Engineer: The target is an ANR family transcriptional regulator from Serratia fonticola: MLTYIEYAESAASLEKSRLFRDAASDWSRAASAARTPVNREWASIRAAYCNHAIHRPQWFENRGPVF

The starting nanobody, numbered sequentially along its chain, is: QVKLEESGGGLVQAGGSLRLSCAASGRNLRLFVIGWFRQTPGKERELVAAIYLFFGEKHYADSVKGRFTISRDNAKSTVYLQMNSLKPEDTAVYYCAASHLATPKTYWGPGTQVTVSS

Analyst: All structures and binding effects here are computed predictions, not measurements.

Engineer: The binder's CDR3 residue Ala98 grazes target Trp59. With asparagine in its place, should we expect improvement?

Analyst: No, expect a steep decline. No reliable binding pose emerges, perhaps because a larger, polar side chain fits poorly there.

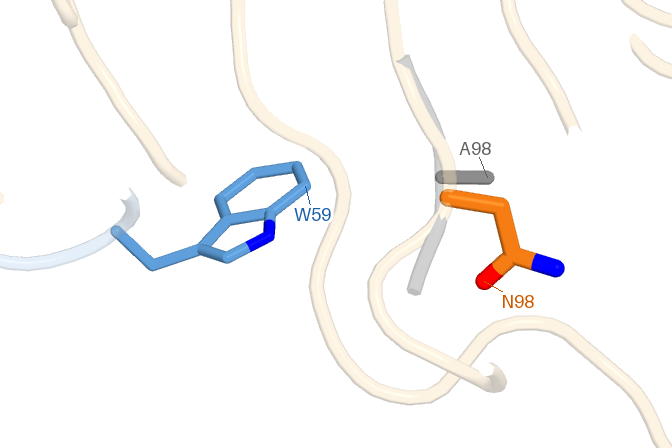
Asparagine in place of Ala98, overlaid on the parent's pose near Trp59, with the old side chain gray, the new orange and target residues blue. Each close-up shows one of several predicted models, with close polar atoms joined by dashes; the discussion ignores those that don't recur across predictions.

Engineer: Glu57 in CDR2 forms a salt bridge with target Arg46 and hydrogen-bonds to target Tyr49. Does lysine in its place improve predicted binding?

Analyst: No, it makes it worse. Lysine rests against Tyr49, but its positive charge near Arg46 probably turns attraction into repulsion.

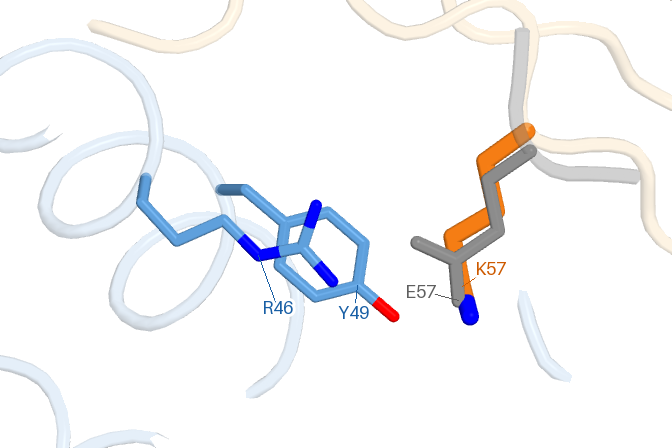
Lysine in place of Glu57, with target Arg46 and Tyr49.

Engineer: Next come asparagine in place of Arg30, serine in place of Gly35 and alanine in place of Tyr52. The originals respectively pair with target Glu41, graze Trp59 and lean on Tyr49. Is this variant a stronger binder?

Analyst: No, it is predicted to be far weaker, without a dependable pose. Losing a charge pair and an aromatic contact could both matter.

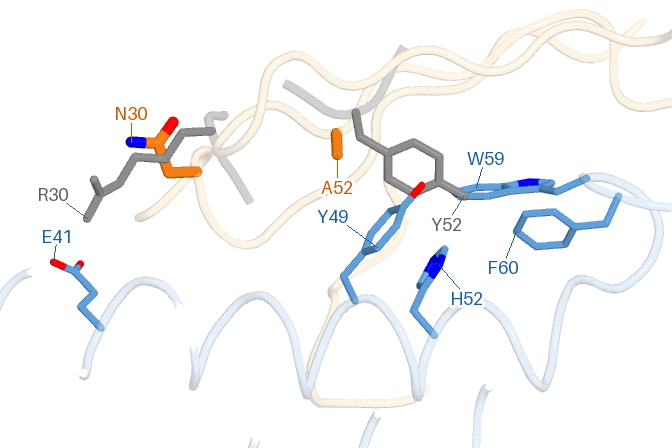
Alanine in place of Tyr52 and asparagine in place of Arg30, with target Glu41, Tyr49 and Trp59.

Engineer: Pro104 in CDR3 just brushes target Arg56. What does glutamate in its place do to binding?

Analyst: It weakens predicted binding. Glutamate hydrogen-bonds to target His55 and lies against it and Arg56, so the contacts don't explain the decline. The starting design remains the parent.

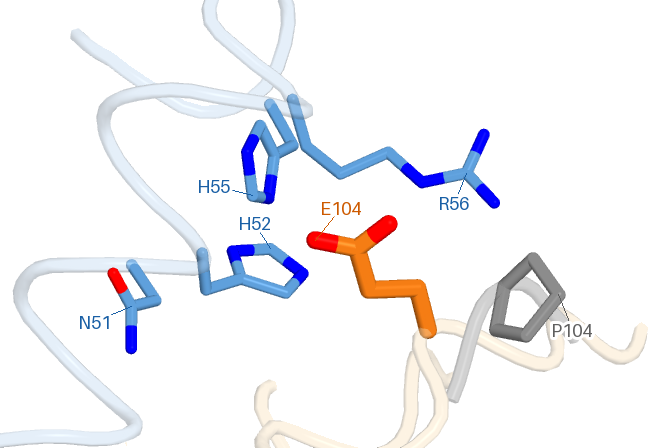
Glutamate in place of Pro104, with target His55 and Arg56.

Engineer: Phe55 in CDR2 nestles against target Trp42, Ile45, Arg46 and Tyr49. Up, down or flat: binding after methionine in place of Phe55, tyrosine in place of Gly35 and tryptophan in place of Glu57?

Analyst: Far down in the prediction, with no settled pose. The Arg46 salt bridge becomes impossible, and tyrosine may crowd target Trp59.

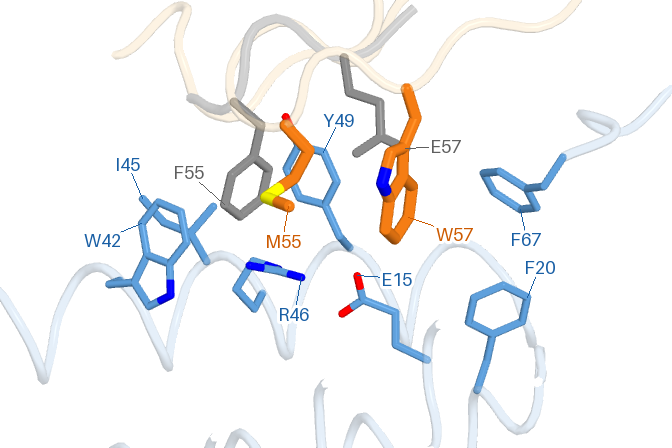
Methionine in place of Phe55 and tryptophan in place of Glu57, with target Trp42, Arg46 and Tyr49.

Engineer: Phe54 covers target Glu41, Trp42 and Ile45, while Ala97 meets Trp59. With leucine in place of Phe54, arginine in place of Glu57 and valine in place of Ala97, should we expect improvement?

Analyst: No, expect a large decline and no credible pose. Arginine could repel target Arg46, as lysine seems to, though any of these mutations might contribute.

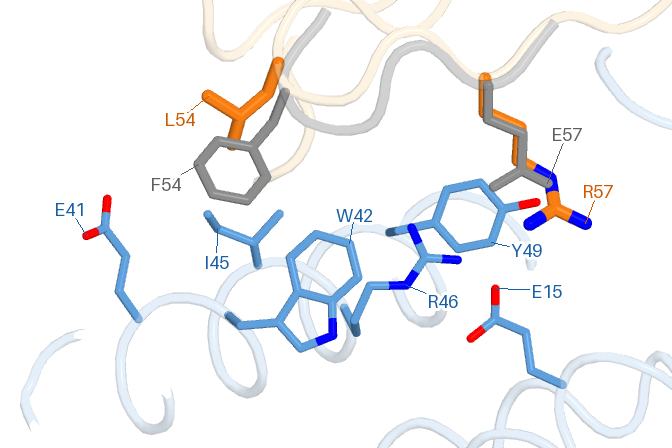
Arginine in place of Glu57 and leucine in place of Phe54, with target Trp42, Ile45 and Arg46.

Engineer: In CDR3, Leu101 sits against target Ala48, Tyr49 and His52, while Ala102 has no lasting contact. Does leucine in place of Phe55, with isoleucine in place of Leu101 and tryptophan in place of Ala102, improve binding?

Analyst: No, predicted binding is much worse, and the pose is uncertain. All are hydrophobic, so shape may be the problem.

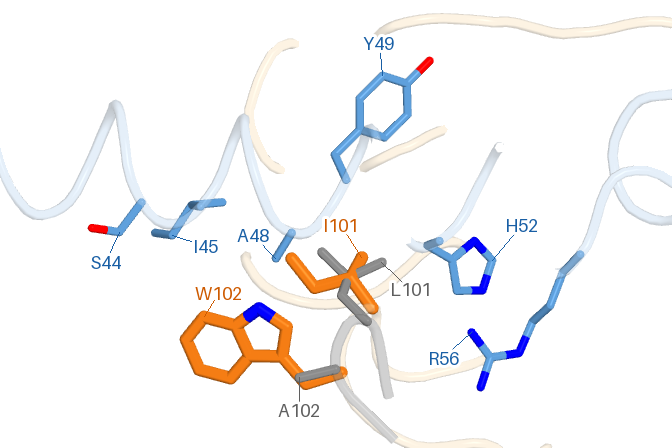
Isoleucine in place of Leu101 and tryptophan in place of Ala102, with target Ala48, Tyr49 and His52.

Engineer: Leu31 in CDR1 touches target Ile45. Ser99 in CDR3 hydrogen-bonds to target His52 and contacts Trp59. Is the variant with tyrosine in place of Leu31, aspartate in place of Ser99 and glutamate in place of Pro104 stronger?

Analyst: Yes, it is predicted to be stronger and becomes the parent. Tyr31 keeps the Ile45 contact and hydrogen-bonds to target Glu41. Asp99 hydrogen-bonds to His52 and Trp59 and forms a salt bridge with target Arg56. Glu104 bonds to target His55 and, through a backbone hydrogen bond, Arg56. Since glutamate alone fares worse, the gain probably needs one or both companions.

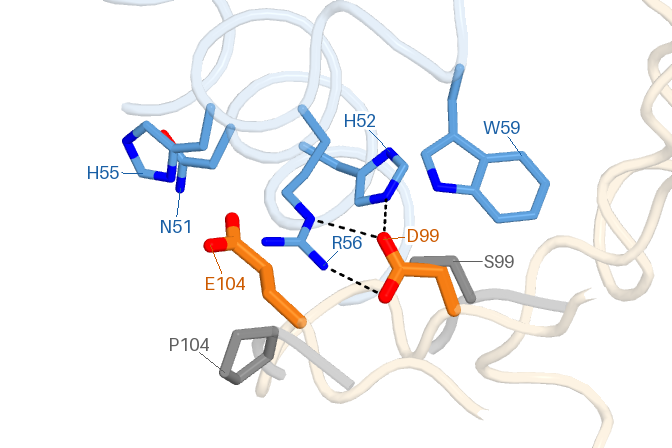
Aspartate in place of Ser99 and glutamate in place of Pro104, with target His52, His55, Arg56 and Trp59.

Engineer: Ala50 in CDR2 lies against target Trp59. What does isoleucine in its place do?

Analyst: It strengthens predicted binding and is carried forward. The larger hydrophobic side chain likely fills space beside the tryptophan ring. Binder Tyr52 and His59 gain hydrogen bonds to target Arg63, although Glu57 loses contact with target Tyr49.

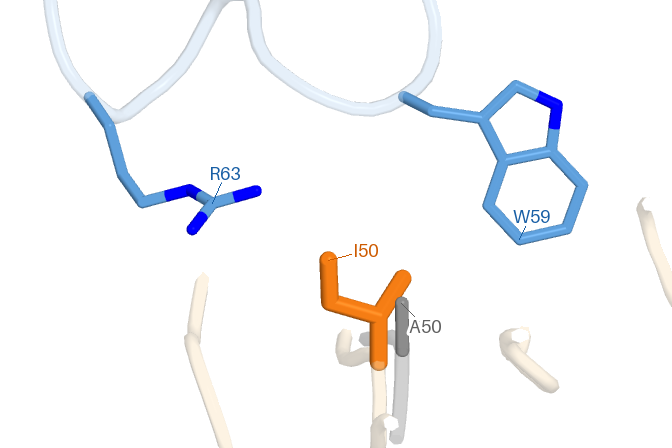
Isoleucine in place of Ala50, with target Trp59 and Arg63.

Engineer: Lys58 in CDR2 makes no persistent target contact. Up, down or flat: binding after threonine in its place?

Analyst: Flat, by prediction. Threonine stays clear of the target too, which probably explains it. The parent keeps lysine.

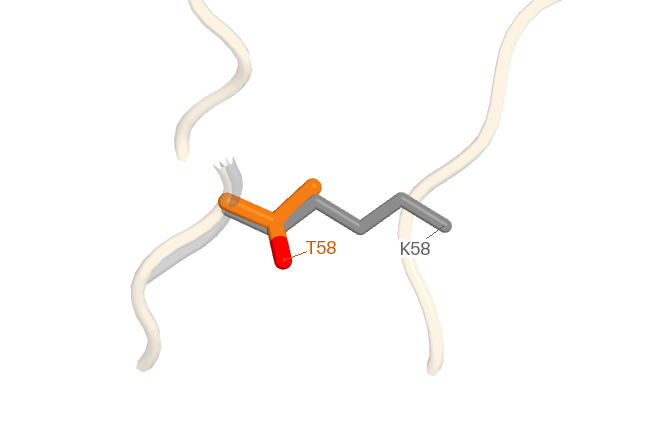
Threonine in place of Lys58, with no target residue close enough to draw.

Engineer: Take histidine in place of Phe54, leucine in place of Ala97 and phenylalanine in place of Asp99, the Arg56 partner. Should we expect improvement?

Analyst: No, expect a sharp decline, with no trustworthy pose. Phenylalanine cannot supply aspartate's polar bonds, and the added bulk may crowd target Trp59.

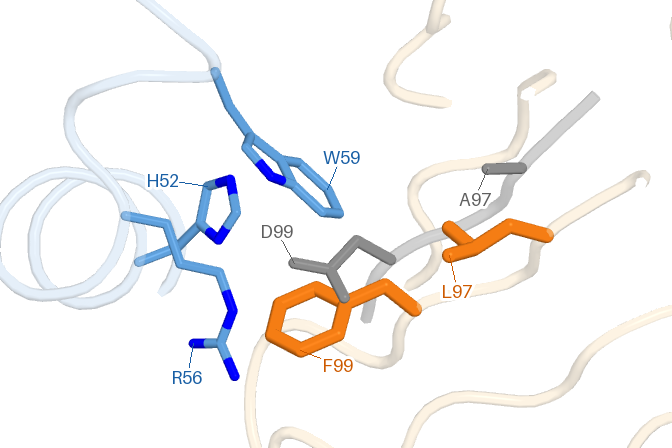
Phenylalanine in place of Asp99 and leucine in place of Ala97, with target His52, Arg56 and Trp59.

Engineer: Ile34 in CDR1 skims target Trp59. Does threonine in its place, with isoleucine in place of Asp99 and phenylalanine in place of Leu101, improve binding?

Analyst: No, it is predicted to be far worse. The pose shifts: Phe101 spreads across more target surface, while binder Phe37 and Ile50 leave Trp59 for target Phe67. Ile99 lacks the bonds to target His52 and Arg56, which may have held the binder in register.

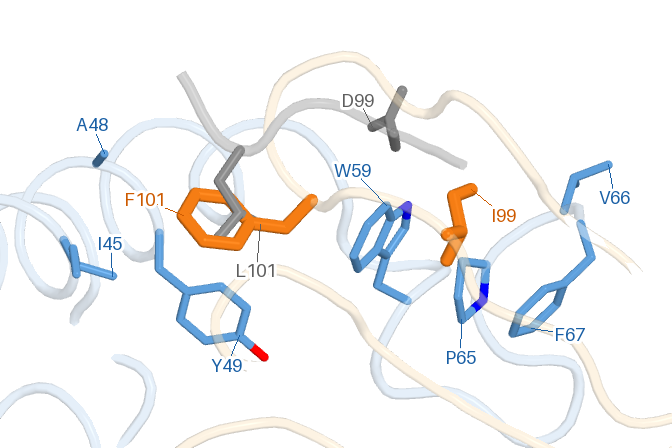
Phenylalanine in place of Leu101 and isoleucine in place of Asp99, with target Tyr49, Trp59 and Phe67.

Engineer: Phe32 in CDR1 has no stable contact, Ala102 now grazes target Ala48, and Thr106 in CDR3 hydrogen-bonds to target Arg56. Is the variant with methionine in place of Phe32, valine in place of Ala102 and serine in place of Thr106 stronger?

Analyst: Yes, stronger in the prediction, and it becomes the parent. Met32 stays off the target, Val102 brushes Ile45 and Ala48, and Ser106 only grazes Arg56. Elsewhere, Asp99 regains its hydrogen bond to target Trp59, but Tyr52 loses its bond to Arg63. These trades don't clearly explain the gain.

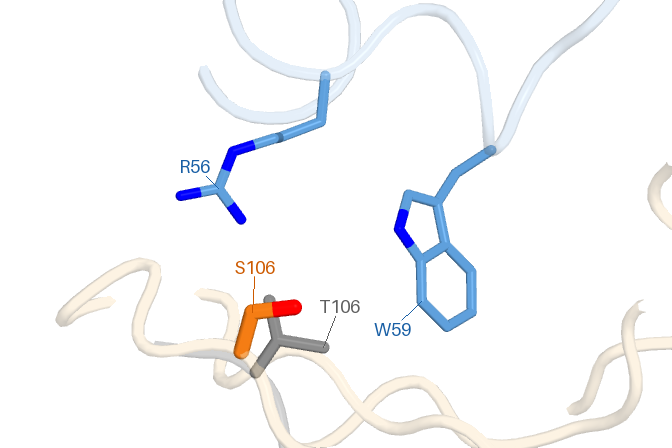
Serine in place of Thr106, with target Arg56 and Trp59.

Engineer: What about histidine in place of Arg30, the Glu41 partner, and tyrosine in place of both Phe54 and Phe55, beside target Trp42 and Ile45?

Analyst: That greatly weakens predicted binding. Tyr54 hydrogen-bonds to target Glu41, and Tyr55 to the backbone of Trp42 and Arg46. But His30 loses the salt bridge and Tyr55 leaves target Tyr49, losses the new bonds apparently cannot offset.

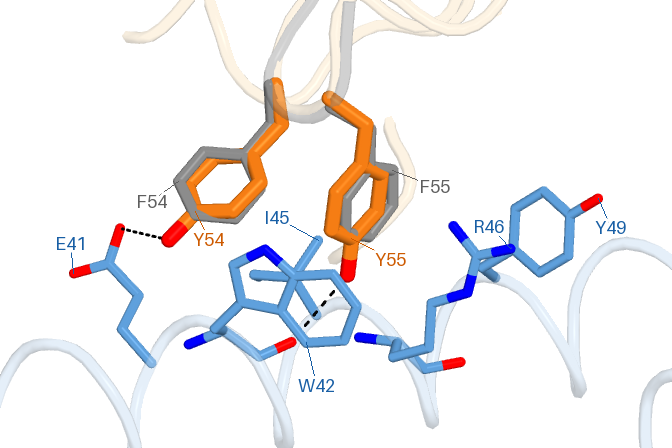
Tyrosine in place of Phe54 and Phe55, with target Glu41, Trp42, Ile45, Arg46 and Tyr49.

Engineer: Up, down or flat: binding after threonine in place of Arg30, leucine in place of Phe54 and alanine in place of Phe55?

Analyst: Predicted far down, with no convincing pose. Removing the charge and both rings probably leaves little grip on the target's helix.

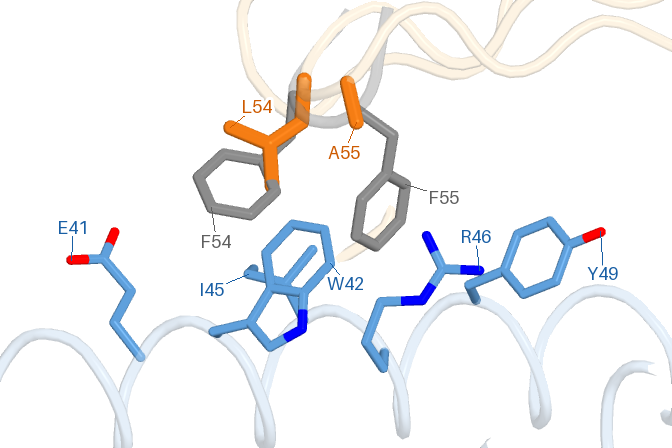
Alanine in place of Phe55 and leucine in place of Phe54, with target Trp42, Ile45 and Tyr49.

Engineer: With leucine in place of Phe54, isoleucine in place of Phe55 and methionine in place of the lightly touching Val102, should we expect improvement?

Analyst: No, expect a large decline and an unresolved pose, even with Arg30 intact. Branched side chains may not replace flat rings here, though methionine could share responsibility.

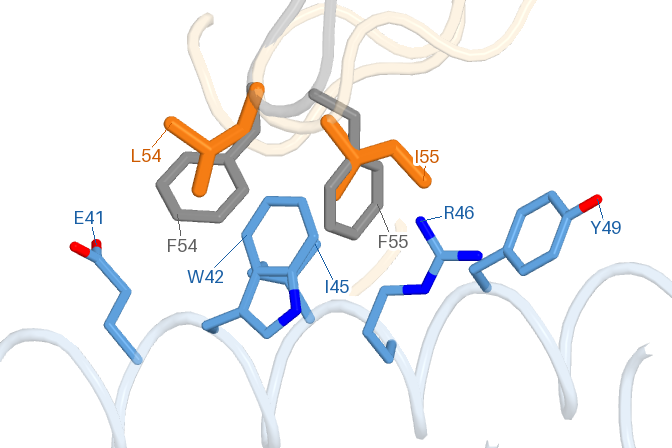
Isoleucine in place of Phe55 and leucine in place of Phe54, with target Trp42, Ile45 and Tyr49.

Engineer: Which design is best overall?

Analyst: The parent carrying Tyr31, Met32, Ile50, Asp99, Val102, Glu104 and Ser106. It has a confident modelled interface and is predicted to bind far better than the start: QVKLEESGGGLVQAGGSLRLSCAASGRNLRYMVIGWFRQTPGKERELVAIIYLFFGEKHYADSVKGRFTISRDNAKSTVYLQMNSLKPEDTAVYYCAADHLVTEKSYWGPGTQVTVSS

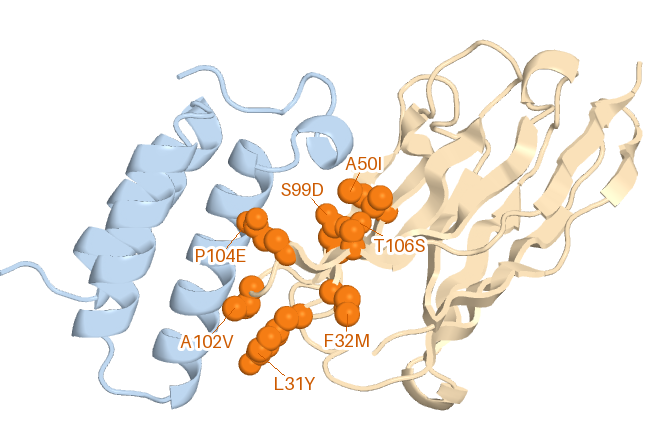
The final complex, with the target pale blue, the binder pale orange and side chains differing from the start as orange spheres.

Engineer: What does this target want from a binder?

Analyst: The predictions favor a hydrophobic cradle for target Trp59, built from binder Val33, Phe37, Leu47, Ile50 and Ala97. Along the target's helix from Glu41 to His52, they favor aromatic Tyr31, Tyr52, Phe54 and Phe55, plus Leu101. Complementary charges surround these: binder Arg30 with target Glu41, Glu57 with Arg46, and Asp99 with Arg56. Binder His59 hydrogen-bonds to target Arg63, and Glu104 to His55, though Glu104 is favored only in combination.

They argue against positive charge at binder position 57 and asparagine at 98. Replacing Arg30, either CDR2 phenylalanine or Asp99 also looks risky, although those mutations always come with others, so their separate costs are unknown.